# Editing an antibody Fv against a DUF4783 domain-containing protein

Target, a DUF4783 domain-containing protein from a Cyclobacteriaceae bacterium: MRTNKWIAVVVLAFIYGGAMAQTEIFAPIKDAIKANNAKEAIKHFNQSVDINIEGDVNNYSKAQAEFVLADFFKKHPASDFSIIHAGASENALMFYAICKYTSGGSSYSVLMRVKESAKKYYVHEISFIKE

Starting Fv, with heavy (H:) and light (L:) chains each numbered sequentially: VH: DVQLVESGGGLVQPGGSLRLSCTVSGISVKSLWATWVRQAPGKGLEYIGYIFNRGREGYADSVKGRFTISKDTSKNTVYLQMNSLRAEDTAVYYCARIPIITQGMDLWGQGTLVTVSS VL: DIQMTQSPSTLSASVGDRVTITCQSSQNFGNNKELSWYQQKPGKAPKLLIYWADKLESGVPSRFSGSGSGTEFTLTISSLQPDDFATYYCAGGDVLSPWTFGQGTKLEIK

Backbone model:
Amino acid sequence: MRTNKWIAVVVLAFIYGGAMAQTEIFAPIKDAIKANNAKEAIKHFNQSVDINIEGDVNNYSKAQAEFVLADFFKKHPASDFSIIHAGASENALMFYAICKYTSGGSSYSVLMRVKESAKKYYVHEISFIKE
Amino acid sequence: DVQLVESGGGLVQPGGSLRLSCTVSGISVKSLWATWVRQAPGKGLEYIGYIFNRGREGYADSVKGRFTISKDTSKNTVYLQMNSLRAEDTAVYYCARIPIITQGMDLWGQGTLVTVSS
Amino acid sequence: DIQMTQSPSTLSASVGDRVTITCQSSQNFGNNKELSWYQQKPGKAPKLLIYWADKLESGVPSRFSGSGSGTEFTLTISSLQPDDFATYYCAGGDVLSPWTFGQGTKLEIK
Repeated sequence: MRTNKWIAVVVLAFIYGGAMAQTEIFAPIKDAIKANNAKEAIKHFNQSVDINIEGDVNNYSKAQAEFVLADFFKKHPASDFSIIHAGASENALMFYAICKYTSGGSSYSVLMRVKESAKKYYVHEISFIKE
Repeated sequence: DVQLVESGGGLVQPGGSLRLSCTVSGISVKSLWATWVRQAPGKGLEYIGYIFNRGREGYADSVKGRFTISKDTSKNTVYLQMNSLRAEDTAVYYCARIPIITQGMDLWGQGTLVTVSS
Repeated sequence: DIQMTQSPSTLSASVGDRVTITCQSSQNFGNNKELSWYQQKPGKAPKLLIYWADKLESGVPSRFSGSGSGTEFTLTISSLQPDDFATYYCAGGDVLSPWTFGQGTKLEIK
């Protein structure tokens, strides 16, 4: 099968987007969450962010999000946090990471979605759903 | 321990309405990423839509504007409200869950039959 | 909207055969996107076999495997068993987006 310029660009963007999402976009926020460092984590958040804690969804300012995350980390200290999958969403307008958050004997599925603004990526949504 | 049980299927005339229920046990519907899938007699599977949380829902083009998915946390139930029913809506209707980690419909209800006929 | 096209529509095979079913997508999913495979027997709900294109669901026999990326994906059964005669569906979509099923492949005993 021959690839033309457009097909090759699309394939590379998906592959690069996934790898870039893990190594450049999500790695710092993954490290902050694994360390239960809410102040460091919100450096990567949009000024307005949707946070879903175990099915309770609210929109928070960046400053409010710090307290929400800190409270979650206090109640459920991380023993591990890892990225399971990452990729592009909505025709590469957003990027996502699906992660596993482990706290003692409990496990949470985490979904993060980011959008680019001025060559930086900011979290617009984060969900913690108990497994 | 998680179970999904559909109910509310039956015979309805064209242009009518029907609400299907997916009763959830073993997990709170608040945290459920739920889908509806239908299958007309002798035909393949057709995705209808999903609901995750408030503001995160989507529908297939074939039902958009006629069908609505919602949750009732007090009854731990997912609903499919079907309006302006047509003969081609005749099908077995399944609810299923999508775990975030796998992104696959790993648990399905038994299905409930909807027949749209005059 | 995404179209998922399966081939063949019907496949006749014998116990012990290796069979391959193909799913073509009108949209490029990249590697290991939300493409899954389902088995369905008459009167029963579908059963998840494969998720993320190539990950085997718990409790599914290892004779089932999935592969592919981009627009072309395959389900392979390495040695067909009597319990494997069923209809198979692929399904795909982006995370938090509407999904599409393929039209199905009926696997019949020869």

All structures here are predicted, and every binding outcome is computed from them rather than measured.

## L:Val95 to Phe

L:Val95, in CDR-L3, rests against target strand residues Tyr96 and Leu111. Changing it to Phe is evaluated for binding, and the predicted call is unfavorable. Phe keeps both partners, but H:Gln103 loses contact with target Ile98. The ring may disturb its neighbors without adding anything.

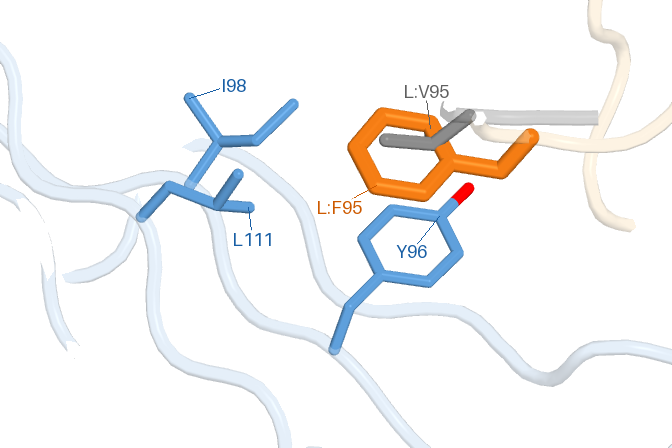
L:Val95 to Phe near target Tyr96, Ile98 and Leu111, with the old side chain gray, the new one orange and target residues blue. Throughout, dashed lines are the polar contacts of just the one model drawn; the text counts only contacts that most of the models share.

## H:Ile100 to Ser

This candidate puts Ser in place of H:Ile100, a CDR-H3 residue lying against target Ile98, Ser109 and Ile129. Compared with the current lead, still the starting design, predicted binding is far worse. No reliable bound pose emerges, which suggests that this largely nonpolar patch needs the burial Ile provides.

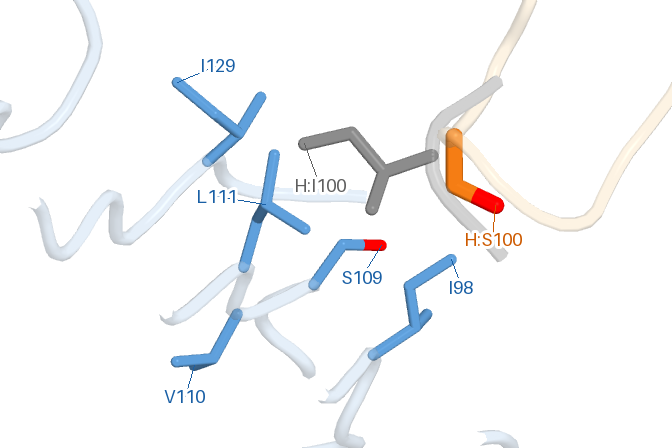
H:Ile100 to Ser, laid onto the earlier pose, near target Ile98, Ser109 and Ile129.

## H:Pro99 to Glu and H:Ile100 to Phe

Here H:Ile100 becomes Phe at that same patch, while H:Pro99, which has no steady target partner, becomes Glu. After both edits, predicted affinity is much lower. The Fv cannot be placed with confidence. The ring may fit poorly, or Glu may upset the loop; this pair cannot separate the two.

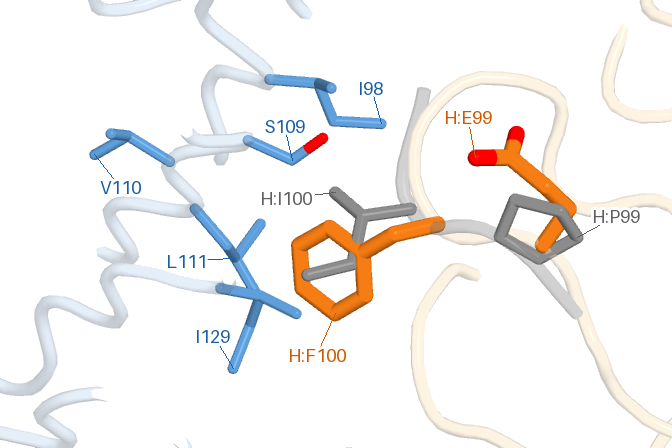
H:Pro99 to Glu and H:Ile100 to Phe near target Ile98, Leu111 and Ile129.

## H:Ile101 to Ser

H:Ile101, next along CDR-H3, touches target Ile84 and Ser109. Swapped into the current lead, Ser boosts predicted binding, and the edit is carried forward.

Ser hydrogen-bonds to target Glu131 through both its side chain and its backbone. H:Ile100 also gains a backbone hydrogen bond to Glu131 and packs against it and target Leu111. A small polar residue probably lets the loop settle beside the acid.

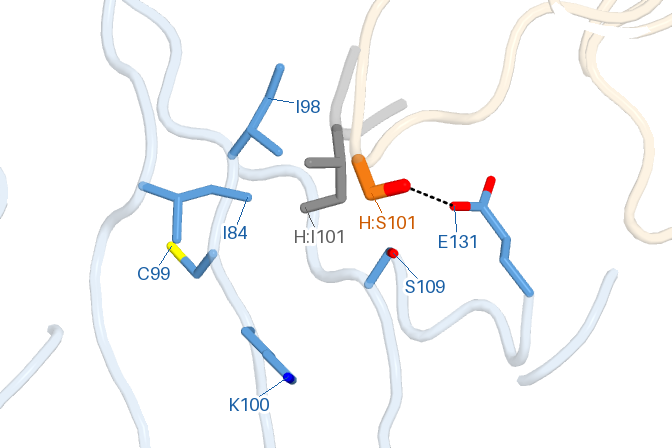
H:Ile101 to Ser near target Ile84, Ser109 and Glu131.

## H:Ile100 to Thr and H:Ser101 to Asp

Thr replaces H:Ile100 on the nonpolar patch, and Asp replaces H:Ser101, removing the hydroxyl that bonds to target Glu131. What the pair produces is much weaker predicted binding. There is no dependable pose to inspect. Lost packing and repulsion between Asp and Glu131 are both plausible.

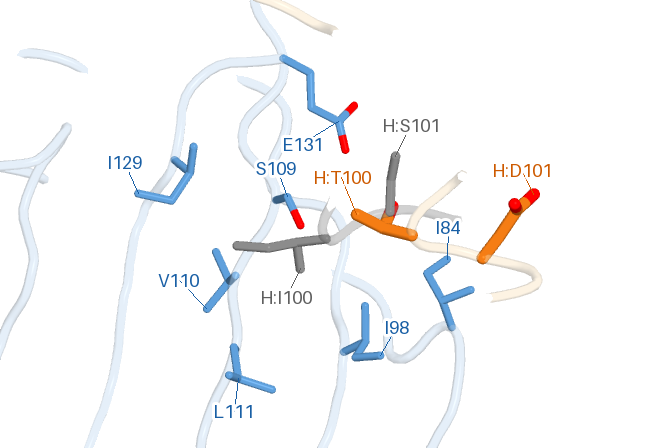
H:Ile100 to Thr and H:Ser101 to Asp near target Ile98, Ile129 and Glu131.

## H:Ile100 to Thr

Now only H:Ile100 changes, at its contacts with target Ile98, Ser109, Leu111, Ile129 and Glu131. Thr is evaluated, and the predicted call is strongly unfavorable. The pose is again uncertain, so Thr is damaging even without Asp. Thr branches like Ile but is shorter and polar, so branching alone appears insufficient.

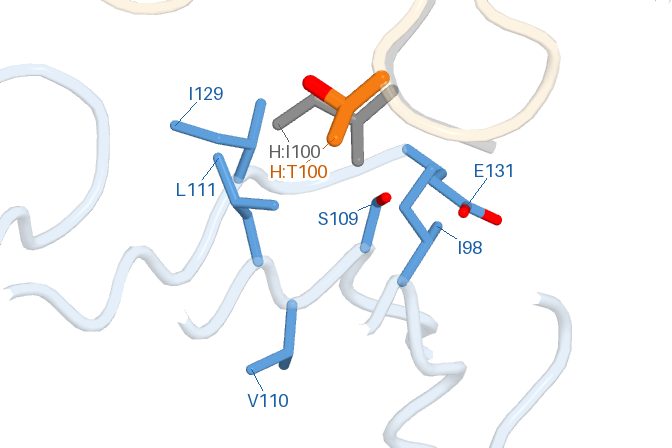
H:Ile100 to Thr near target Ile98, Leu111 and Ile129.

## H:Phe52 to Trp and H:Ser101 to Ile

H:Phe52, in CDR-H2 against target Ile129, becomes Trp, and H:Ser101, bonded to target Glu131, returns to Ile. Against the current lead, the computed result is worse. Trp still meets Ile129. The restored Ile touches target Ser109, but H:100 and H:101 lose their hydrogen bonds to Glu131. That loss fits the earlier benefit of Ser, while Trp's own effect remains unknown.

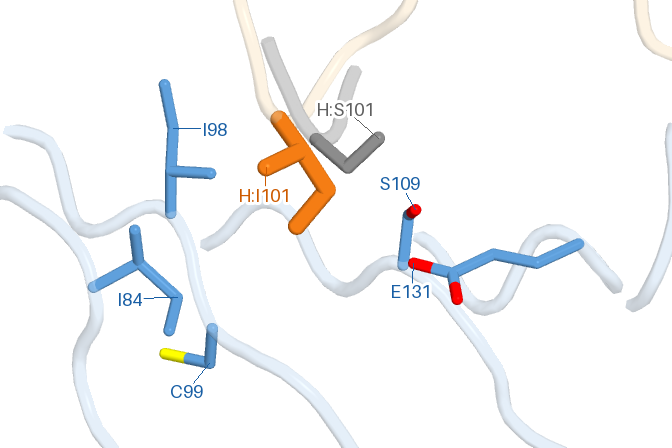
H:Ser101 to Ile near target Ile84, Ser109 and Glu131.

## L:Gly30 to Phe

L:Gly30, in CDR-L1, only grazes target Phe14 and Ala88. After its change to Phe, predicted affinity is about the same, and the current lead stays. The ring finds no steady partner and presumably lies outside the interface. H:Ile100 loses its packing against target Glu131 at no evident cost.

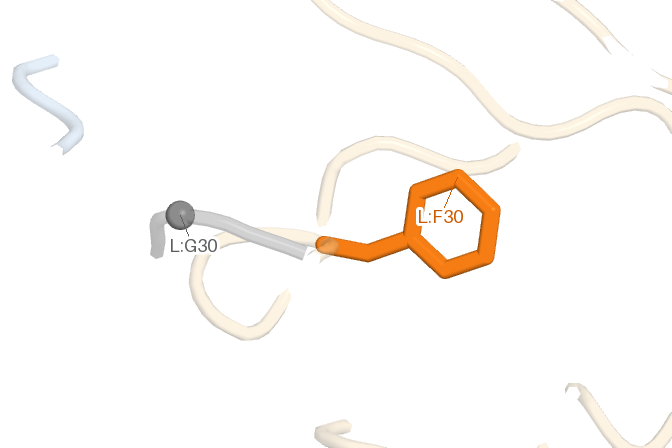
L:Gly30 to Phe, with the old binder laid onto the new pose and no target residue close enough to draw.

## L:Gly30 to Val

The same glycine, at the edge of target Phe14 and Ala88, now becomes Val. Swapped into the current lead, this edit severely impairs predicted binding and leaves no trustworthy pose. Size alone cannot explain this, since Phe is tolerated. Val branches close to the backbone and may strain the loop, though the contacts do not establish that.

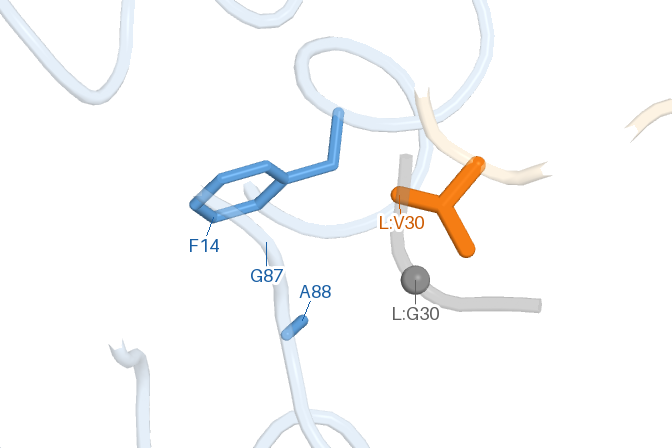
L:Gly30 to Val near target Phe14, Gly87 and Ala88.

## H:Ser31 to Met and H:Gln103 to Tyr

Met replaces H:Ser31, which meets target Ile129 from CDR-H1, and Tyr replaces H:Gln103, which meets target Ile98 from CDR-H3. What these edits produce is much weaker modelled binding.

Met keeps Ile129 and adds target Glu54, while Tyr has no steady partner. Despite some new light-chain contacts, hydrogen bonds disappear between the H:Ser101 side chain and target Glu131, and between L:Glu34 and target His85. Either larger residue could be unsettling the interface.

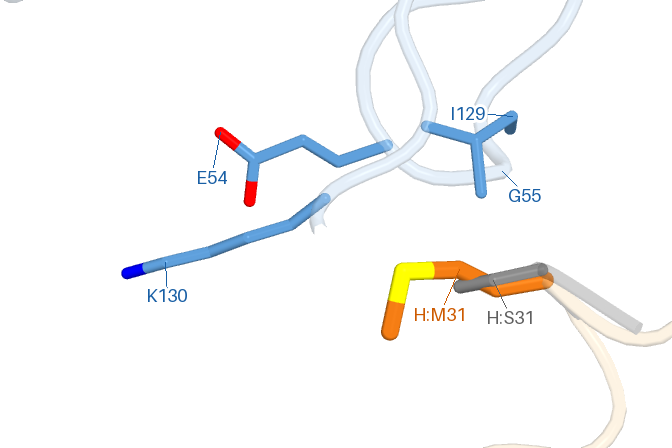
H:Ser31 to Met near target Glu54 and Ile129.

## L:Asp94 to Glu and L:Val95 to Asp

In CDR-L3, L:Asp94 touches target Tyr96, and L:Val95 touches target Tyr96, Leu111 and Arg113. Changing them to Glu and Asp, respectively, receives a neutral predicted call, and neither is kept.

The pose shifts. L:Asp95 forms a salt bridge with Arg113, but L:Glu94 sits near the like charge of target Glu90, and hydrogen bonds to target Glu131 and His85 are lost. Gains and losses seem to cancel.

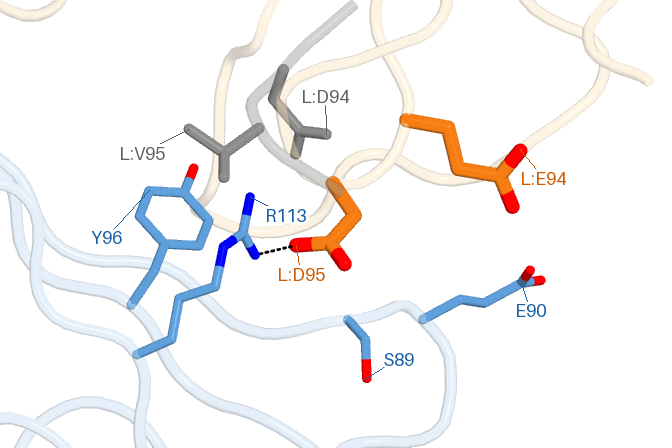
L:Asp94 to Glu and L:Val95 to Asp near target Glu90, Tyr96 and Arg113, with the old binder laid onto the new pose.

## L:Val95 to Thr

Thr keeps the shape of L:Val95 but brings a hydroxyl to its site against target Tyr96, Leu111 and Arg113. Relative to the current lead, predicted binding is worse. Thr retains only Tyr96, and neighboring L:Asp94 and L:Leu96 lose contacts too. Polarity here probably costs packing without the compensation of a new bond.

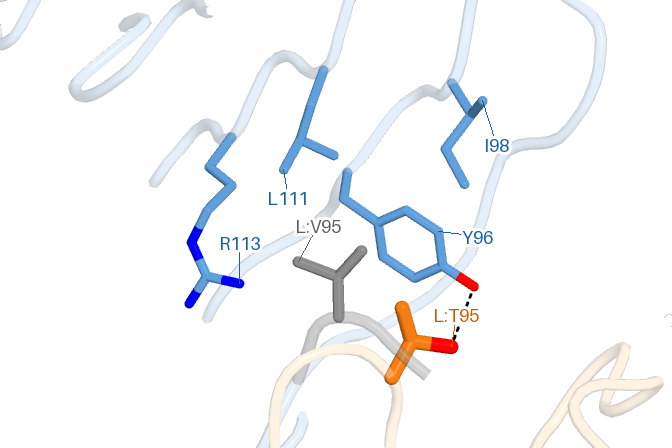
L:Val95 to Thr near target Tyr96, Leu111 and Arg113.

## H:Gly55 to Arg

H:Gly55, in CDR-H2, makes no consistent target contact. After its change to Arg, predicted affinity is higher, and this candidate becomes the current lead. Arg lies against target Asp50 and forms a salt bridge with it. A few contacts change elsewhere, but the likely gain is a long, positive side chain reaching a previously unused acid.

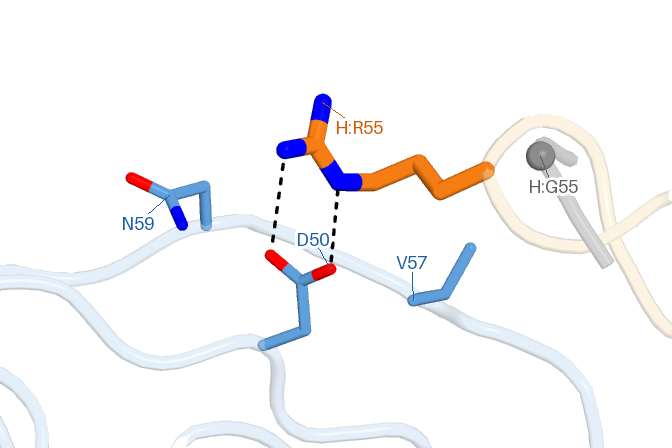
H:Gly55 to Arg near target Asp50, Val57 and Asn59.

## H:Pro99 to Arg and L:Val95 to Tyr

H:Pro99, just brushing target Glu131, becomes Arg, while L:Val95, now against target Tyr96 and Leu111, becomes Tyr. What the pair produces is tighter predicted binding, and both edits are kept.

Arg still only skims Glu131. Tyr preserves Val's contacts and hydrogen-bonds to target Glu125, while H:Gln103 gains a hydrogen bond to target Tyr96. The hydroxyl may supply what Phe lacks, but the surrounding designs differ and neither edit is tested alone.

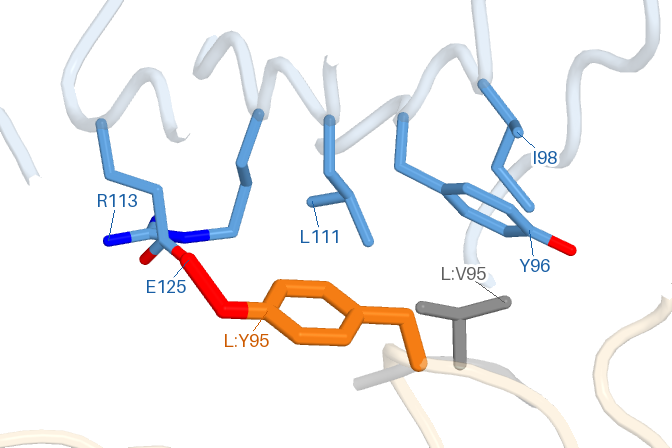
L:Val95 to Tyr near target Tyr96, Leu111 and Glu125.

## H:Arg99 to Leu

H:Arg99, in marginal contact with target Glu131, becomes Leu. The predicted call is neutral, so Arg stays. Leu packs against Glu131 without evident benefit. A positive charge therefore seems unnecessary here, although removing Pro may still matter.

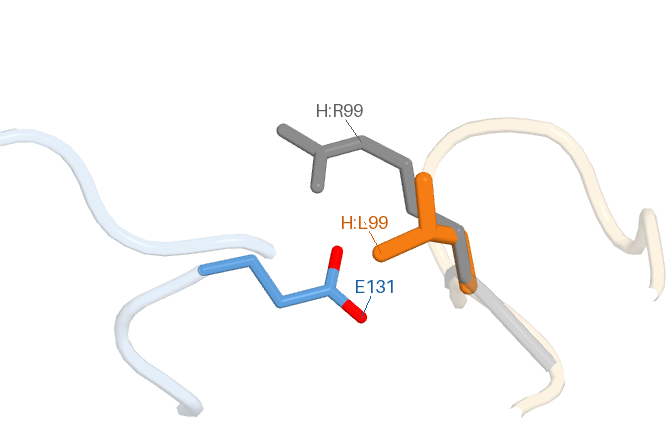
H:Arg99 to Leu beside target Glu131.

## The resulting design

The best design carries H:Gly55 to Arg, H:Pro99 to Arg, H:Ile101 to Ser and L:Val95 to Tyr. Its predicted binding is far better than the starting design's, and its interface is modelled with confidence.

Its sequence is: VH: DVQLVESGGGLVQPGGSLRLSCTVSGISVKSLWATWVRQAPGKGLEYIGYIFNRRREGYADSVKGRFTISKDTSKNTVYLQMNSLRAEDTAVYYCARIRISTQGMDLWGQGTLVTVSS VL: DIQMTQSPSTLSASVGDRVTITCQSSQNFGNNKELSWYQQKPGKAPKLLIYWADKLESGVPSRFSGSGSGTEFTLTISSLQPDDFATYYCAGGDYLSPWTFGQGTKLEIK

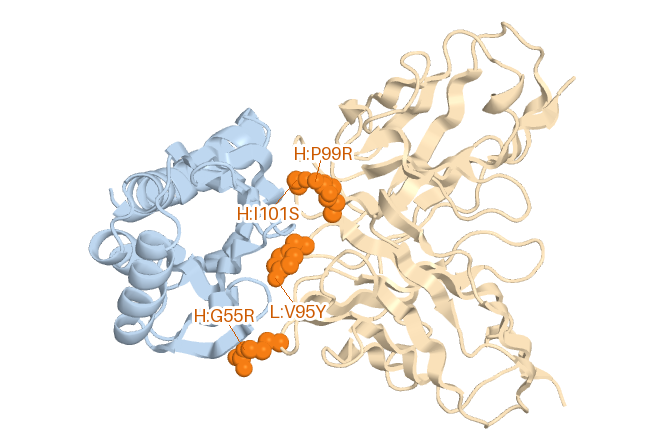
The whole final complex, with the target pale blue, the binder pale orange and side chains that differ from the start as orange spheres.

## What this target wants

The predictions favor Ile at H:100, set against target Ile98, Ser109 and Ile129. Around it they favor polar groups that reach target acids: a small Ser at H:101 for Glu131, a long Arg at H:55 for Asp50 and, less certainly, Tyr at L:95 for Glu125, with its ring against target Tyr96 and Leu111. H:99 accepts either Arg or Leu. The modelled interface also retains H:Phe52 against target Ile129, H:Gln103 against target Tyr96 and Ile98, and a salt bridge from H:Lys30 to target Asp56.

The predictions disfavor small polar residues at H:100, Val at L:30, and Phe or Thr at L:95. They also disfavor Glu at H:99 combined with Phe at H:100, and Met at H:31 combined with Tyr at H:103, though the responsible edit in each pair is unresolved.